Reshaping a minibinder against a bacterial ferredoxin domain

The target is a bacterial 4Fe-4S ferredoxin-type domain-containing protein, and the binder is a helical miniprotein of 92 residues.

Target sequence: MGIEKIDYQRCNGCLQCWDTCPMDVIRVLGKTVYLAYPEDCMCCYLCELACPNDAIYVSPKRTKSKPLPW

Starting binder: SRIDRIIRIIEEMIDILEEIAEDVGMERKVRNFRKNYLKVKKKAKEEGLEELAENMAINAAWFGKELIVETGGKYEEQERRMKKLVRELGLN

Modelled complex:
Amino acid sequence: MGIEKIDYQRCNGCLQCWDTCPMDVIRVLGKTVYLAYPEDCMCCYLCELACPNDAIYVSPKRTKSKPLPW
Amino acid sequence: SRIDRIIRIIEEMIDILEEIAEDVGMERKVRNFRKNYLKVKKKAKEEGLEELAENMAINAAWFGKELIVETGGKYEEQERRMKKLVRELGLN
């Protein structure tokens, strides 16, 4: 679960979702964001809440446990 | 409450990120992280979402680890403070 989709009809290419995510979940090709490693999503909603056009949906359910950094 | 405790921990983590940010060229990214975190904080508190607060704290901890690794060991005190905060989350 975690980040499930990007609605490209709503997306304006501002890159705020990519910029706010500290994990390597979202990547950029030109002005287009895409889900590169959605399995690394921490379900923190940063990207969804940063998007000005409501283009991102994050599911609250985890698909796997998340390791702590230390 | 548990959410309030986790929020305090996240905010201490973000303070540490801000201490390191200039040296790694990440001032804008850390500023944006705090800005968007405030939106997550509001959601977690209003909806009583303890798991969201936990996920946000884990995310802040990973951000801190990445910044500290970028410095090549220059910020050992900040690393010790981050480790303590991760332990305080009680998720191990």
């Amino acid at each position: 679960m975690g980040i499930e989709k990007i609605d490209y009809q709503r997306c304006n290419g501002c890159l705020q979702c990519w910029d706010t995510c500290p994990m390597d979940v979202i990547r950029v090709l030109g002005k287009t964001v895409y889900l590169a490693y959605p399995e690394d999503c921490m379900c923190c909603y940063l990207c969804e809440l940063a998007c000005p056009n409501d283009a991102i949906y994050v599911s609250p359910k985890r698909t796997k446990s998340k390791p702590l950094p230390w | 409450s548990r959410i309030d405790r986790i929020i305090r921990i996240i905010e201490e983590m973000i303070d540490i990120l801000e201490e390191i940010a200039e040296d790694v060229g990440m001032e804008r990214k850390v500023r944006n992280f705090r800005k968007n975190y405030l939106k997550v904080k509001k959601k977690a508190k209003e909806e009583g979402l303890e798991e969201l607060a936990e996920n946000m704290a884990i995310n802040a901890a990973w951000f801190g680890k990445e910044l500290i690794v970028e410095t090549g060991g220059k910020y050992e005190e900040q690393e010790r403070r981050m480790k303590k905060l991760v332990r305080e989350l009680g998720l191990n």

The site spans the target's helical residues D19, T20, L46, L49 and A50, loop residues including P22 and M42 through Y45, and the tail from P67 to W70. The binder meets it with helices 2, 3 and 4.

Every structure and binding effect here is inferred by computation, and none has been observed. Each trial alters the best design so far, called the baseline, and changes carry forward only if they beat it.

1. What does I58→K do in helix 3, where the isoleucine rests against the target's M42 and L68? The variant ranks lower, and no reliable pose emerges. A charged side chain probably sits badly between these two greasy neighbours.

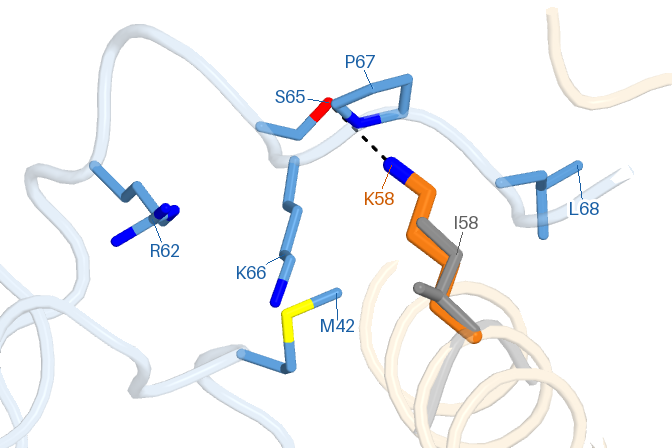
The binder's I58→K near the target's M42 and L68, with the old side chain gray, the new one orange and target residues blue. These views use one predicted model apiece and draw its polar contacts as dashes; some don't hold up in repeat predictions, and the text doesn't count them.

2. How does I68→H fare, given that the binder's isoleucine touches the target's W70? Predicted binding is weaker, and the placement becomes uncertain. Histidine can stack with tryptophan, but its polar ring may be a poor substitute for a hydrocarbon surface.

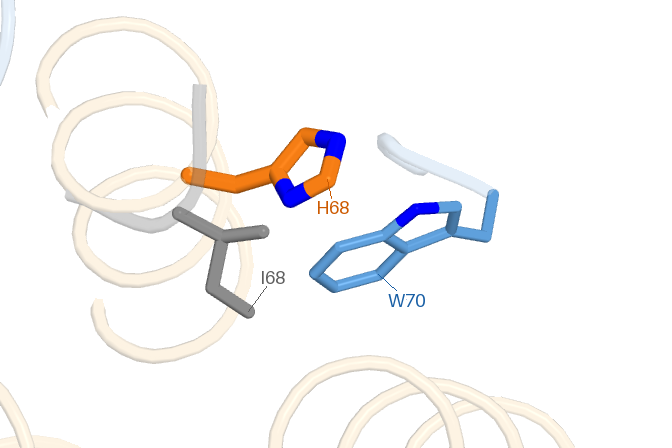
I68→H beside the target's W70, with the variant overlaid on the earlier pose.

3. What comes of N59→F + K65→I? The asparagine nestles among the target's P22, M42 and C44, while the lysine lies along its P69 and W70. The pair makes a poorer predicted binder with no dependable pose. The phenyl ring could be too bulky, though either change may be responsible.

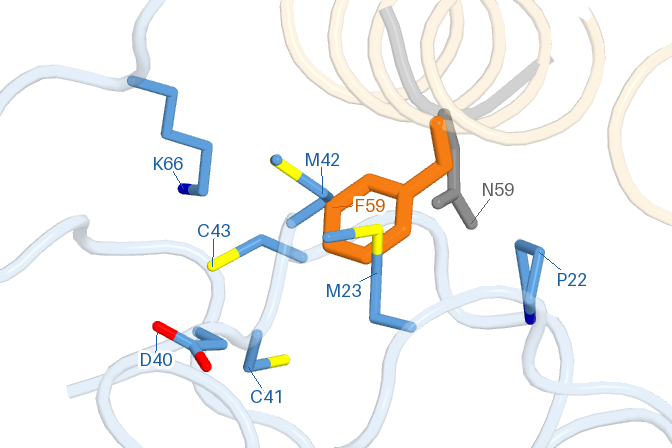
N59→F near the target's P22, M42 and C43, overlaid on the earlier pose.

4. What about N55→A? This asparagine lies against the target's M42 and C43, hydrogen bonding to their backbone and to the target's R62. The modelled interaction gets weaker, and the binder has no clear position. Alanine's side chain cannot form those bonds, which likely helped align helix 3.

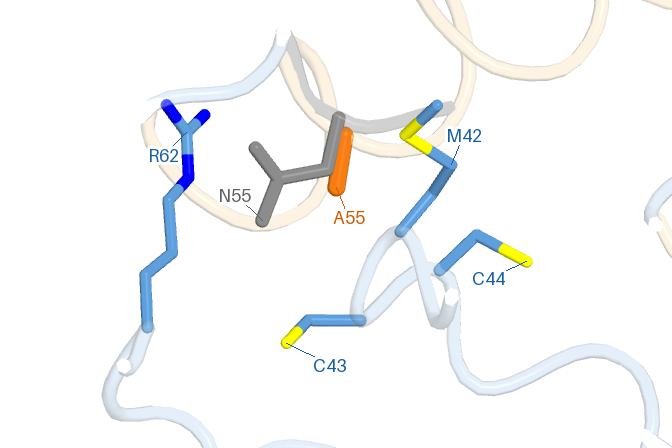
N55→A by the target's M42, C43 and R62, overlaid on the earlier pose.

5. What follows from E79→K in helix 4, where the glutamate touches and hydrogen bonds to the target's W70? The design is inferior by the score, and its pose is in doubt. Lysine's side chain cannot accept a hydrogen bond, so the charge reversal may remove a tether to the tail.

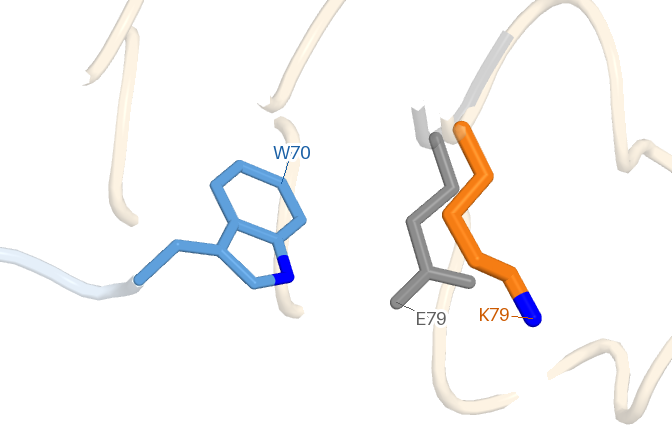
E79→K next to the target's W70, overlaid on the earlier pose.

6. How does E66→M play out, at a glutamate that only grazes the target's P22? Predicted binding is stronger, and this becomes the baseline. The methionine settles against P22, plausibly because a flexible nonpolar chain suits the proline ring better than a carboxylate does.

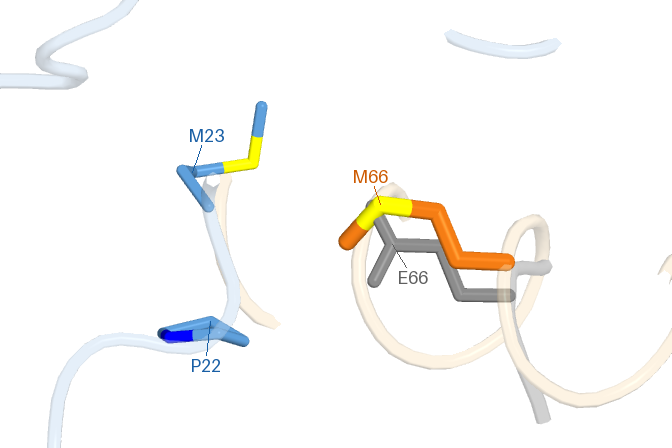
E66→M with the target's P22 and M23.

7. What happens with N59→Y, at the asparagine among the target's P22, M42 and C44? The variant ranks far lower and cannot be placed with confidence. Both aromatic replacements here appear in weaker predictions, suggesting that the space is too tight for a ring.

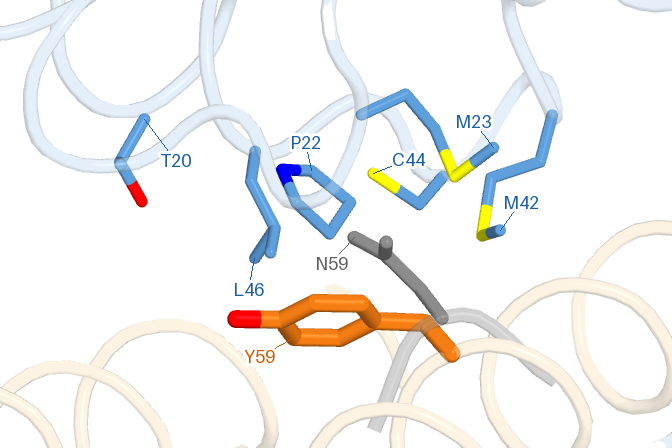
N59→Y among the target's P22, M42 and C44.

8. What is the effect of R28→M + N32→Y in helix 2? Both original residues hold the target's D19, the arginine by a salt bridge and the asparagine by a hydrogen bond. The modelled interaction gets much weaker, with no trustworthy pose. Leaving the aspartate without its usual partners is a likely cause, although the two changes cannot be separated.

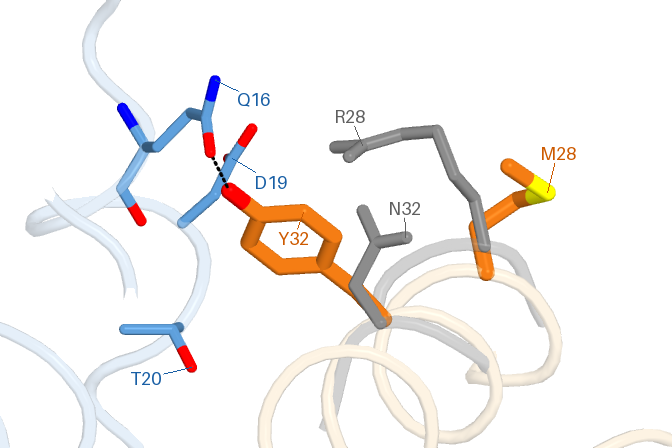
R28→M + N32→Y near the target's D19 and T20.

9. And I58→V, which takes one carbon from the isoleucine touching the target's M42 and L68? This is a poorer predicted binder. Valine keeps L68 but misses M42, and a new hydrogen bond from the binder's K29 to the target's D19 backbone does not make up the difference. The position seems sensitive to size as well as charge.

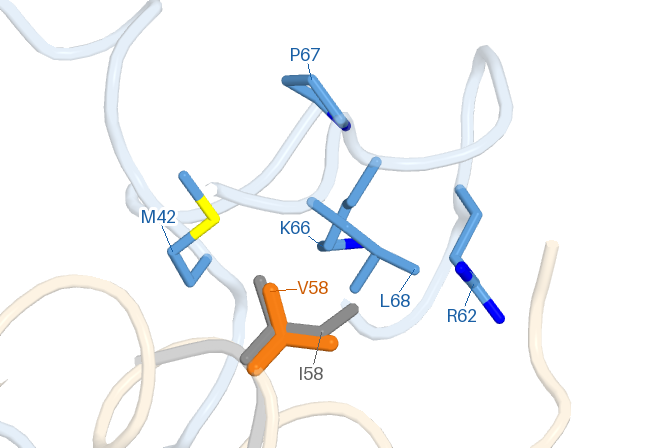
I58→V with the target's M42 and L68.

10. Where does E51→W + V86→M lead? The glutamate forms a salt bridge with the target's R62, and the valine touches its L68 and W70. The result is superior by the score, so both changes enter the baseline. The tryptophan lies against the target's Y45 and P60, while the methionine meets L68 and P69. Added nonpolar contact may outweigh the lost salt bridge, but neither change can be credited alone.

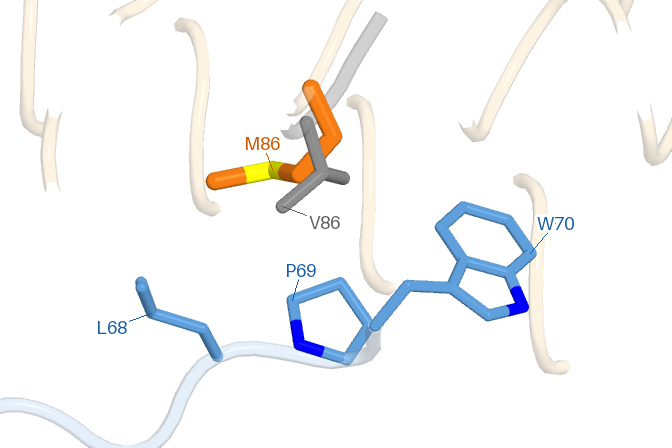
V86→M beside the target's L68, P69 and W70.

11. What does L52→F bring, where the leucine fits against the target's C44 and Y45? Predicted binding is far weaker, and no convincing pose is found. Both side chains are hydrophobic, so the trouble is probably shape, with a rigid ring unable to fit like leucine.

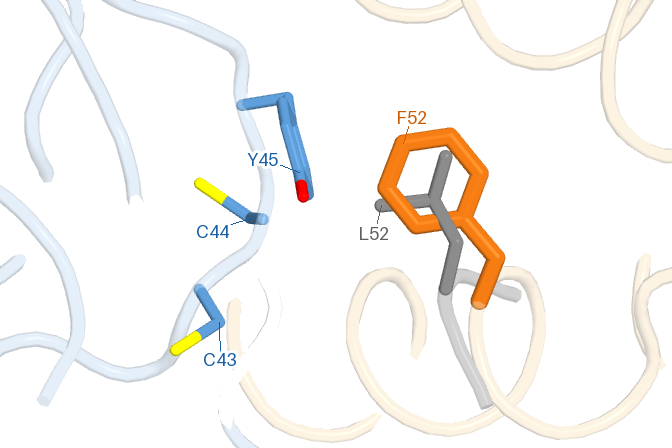
L52→F by the target's C44 and Y45.

12. How about I58→L + M82→K? In the current baseline, the isoleucine contacts the target's L68 and the methionine its W70. The design ranks much lower, with its placement unresolved. Different branching at 58, a charge beside the tryptophan, or both could account for this.

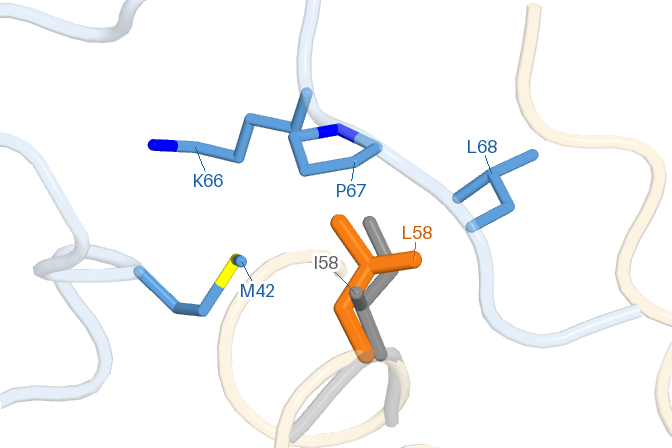
I58→L near the target's M42 and L68, overlaid on the earlier pose.

13. What results from K39→M, at a lysine that lies along the target's L49 and hydrogen bonds to its backbone? The variant is a much poorer predicted binder and lacks a well-defined pose. Methionine offers a similar long chain but no amino group, which suggests that the hydrogen bond matters.

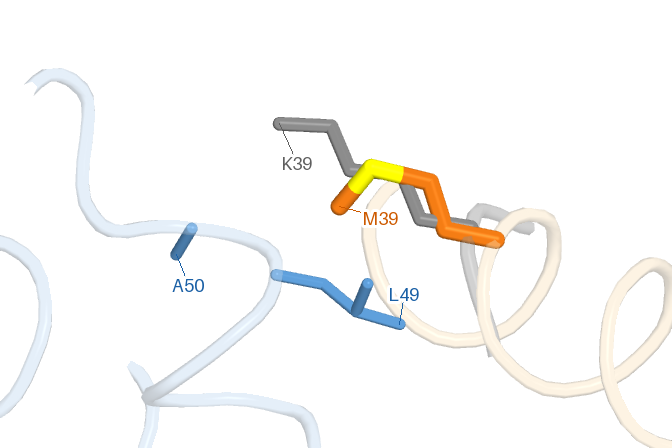
K39→M with the target's L49 and A50.

14. What does N55→Y make of the asparagine's spot, pressed against the target's M42 and C43 and bonded to their backbone? It is far inferior by the score, and the arrangement is unreliable. Since a smaller and a larger replacement both lose ground, the compact amide appears to be what suits this loop.

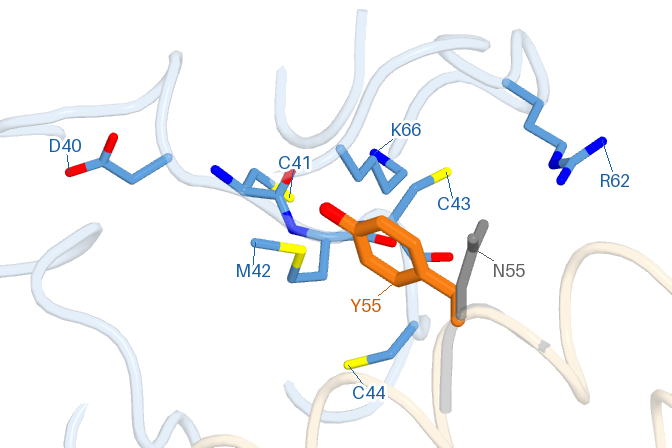
N55→Y near the target's M42, C43 and C44, overlaid on the earlier pose.

15. What happens when F33→Y adds a hydroxyl to the ring touching the target's P22 and L46? The modelled interaction gets stronger, and the tyrosine joins the baseline. It touches the same two residues and shows no new hydrogen bond to the target, so the contacts do not explain the gain.

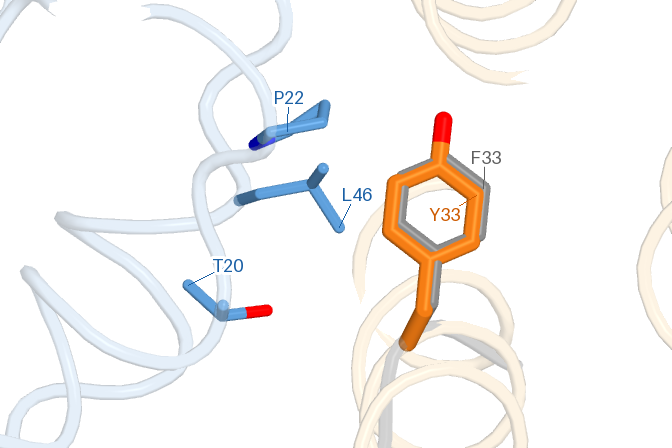
F33→Y with the target's T20, P22 and L46.

16. How does L52→A + E54→S turn out? The leucine contacts the target's C44 and Y45, while the glutamate has no consistent partner there. The pair ranks far lower. Alanine keeps only Y45, and serine makes no lasting contact. The binder's V40 gains the target's Y45 and its M56 gains C44, but its M86 loses P69. A gap at 52 may shift the fit, though serine could also weaken the helix.

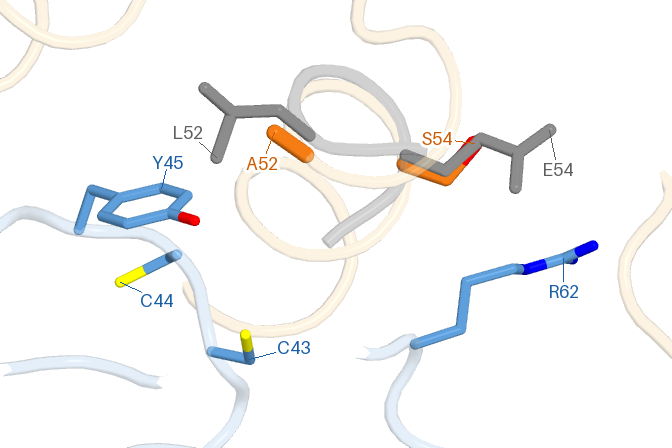
L52→A + E54→S near the target's C44, Y45 and R62.

17. What comes of N36→L + E54→R? The asparagine hydrogen bonds to the target's T20 and touches A50, and the glutamate again has no regular target contact. Predicted binding is much weaker. Leucine touches the target's T20, L46 and A50 without the hydrogen bond, and arginine finds no stable partner. The binder's R28 and N32 release D19, and its Y33 leaves P22, while its K29 forms a salt bridge with D19 and its I58 regains M42. Losing the T20 bond may displace helix 2, but the arginine's role cannot be excluded.

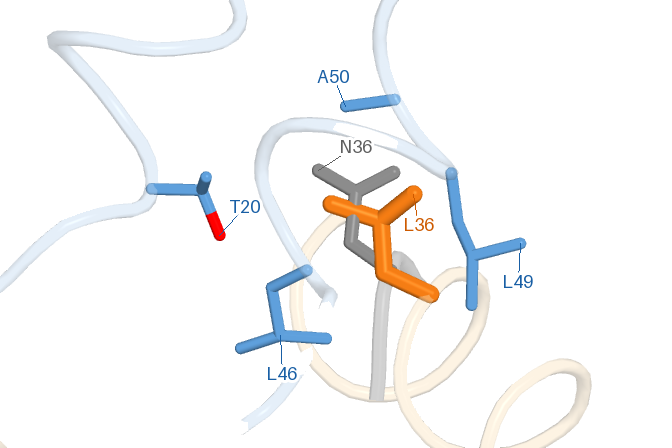
N36→L among the target's T20, L46, L49 and A50.

The best design overall comes from trial 15 and carries F33→Y + E51→W + E66→M + V86→M. It ranks far higher than the start, and its interface is predicted with confidence.

Final binder: SRIDRIIRIIEEMIDILEEIAEDVGMERKVRNYRKNYLKVKKKAKEEGLEWLAENMAINAAWFGKMLIVETGGKYEEQERRMKKLMRELGLN

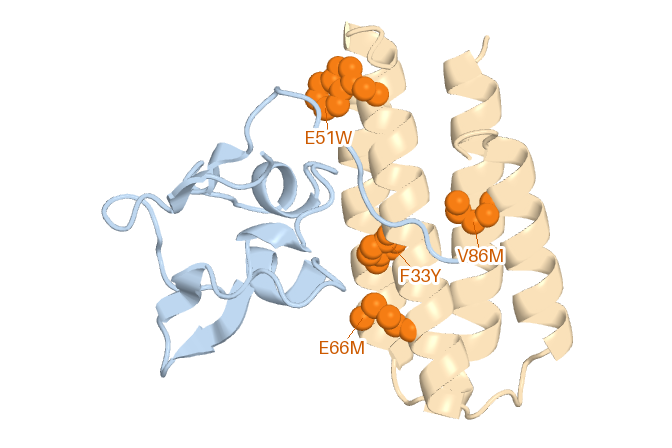
The final complex, with the target pale blue, the binder pale orange and side chains that differ from the start as orange spheres.

The predictions favor a binder that combines polar anchors with closely fitted nonpolar side chains. On helix 2, that means keeping R28 and N32 for the target's D19, N36 for its T20 and K39 for its L49 backbone, although only K39 was tested alone. Tyrosine is preferred to phenylalanine at 33, against the target's P22 and L46.

Around the target's M42 through Y45, they favor compact asparagines at binder positions 55 and 59 and leucine at 52. The binder's I58, I68 and E79 are best kept for the target's tail, alongside the untested W62, which spans the target's M23, M42 and P67 through P69.

The predicted gains also include methionine at 66, which rests on the target's M23 in the final model, and the pairing of tryptophan at 51 with methionine at 86. The changes to avoid, by these predictions, are aromatic rings at binder positions 52, 55 and 59, lysine at 58 or 79, and trading the hydrogen bonds to the target's backbone for nonpolar contact.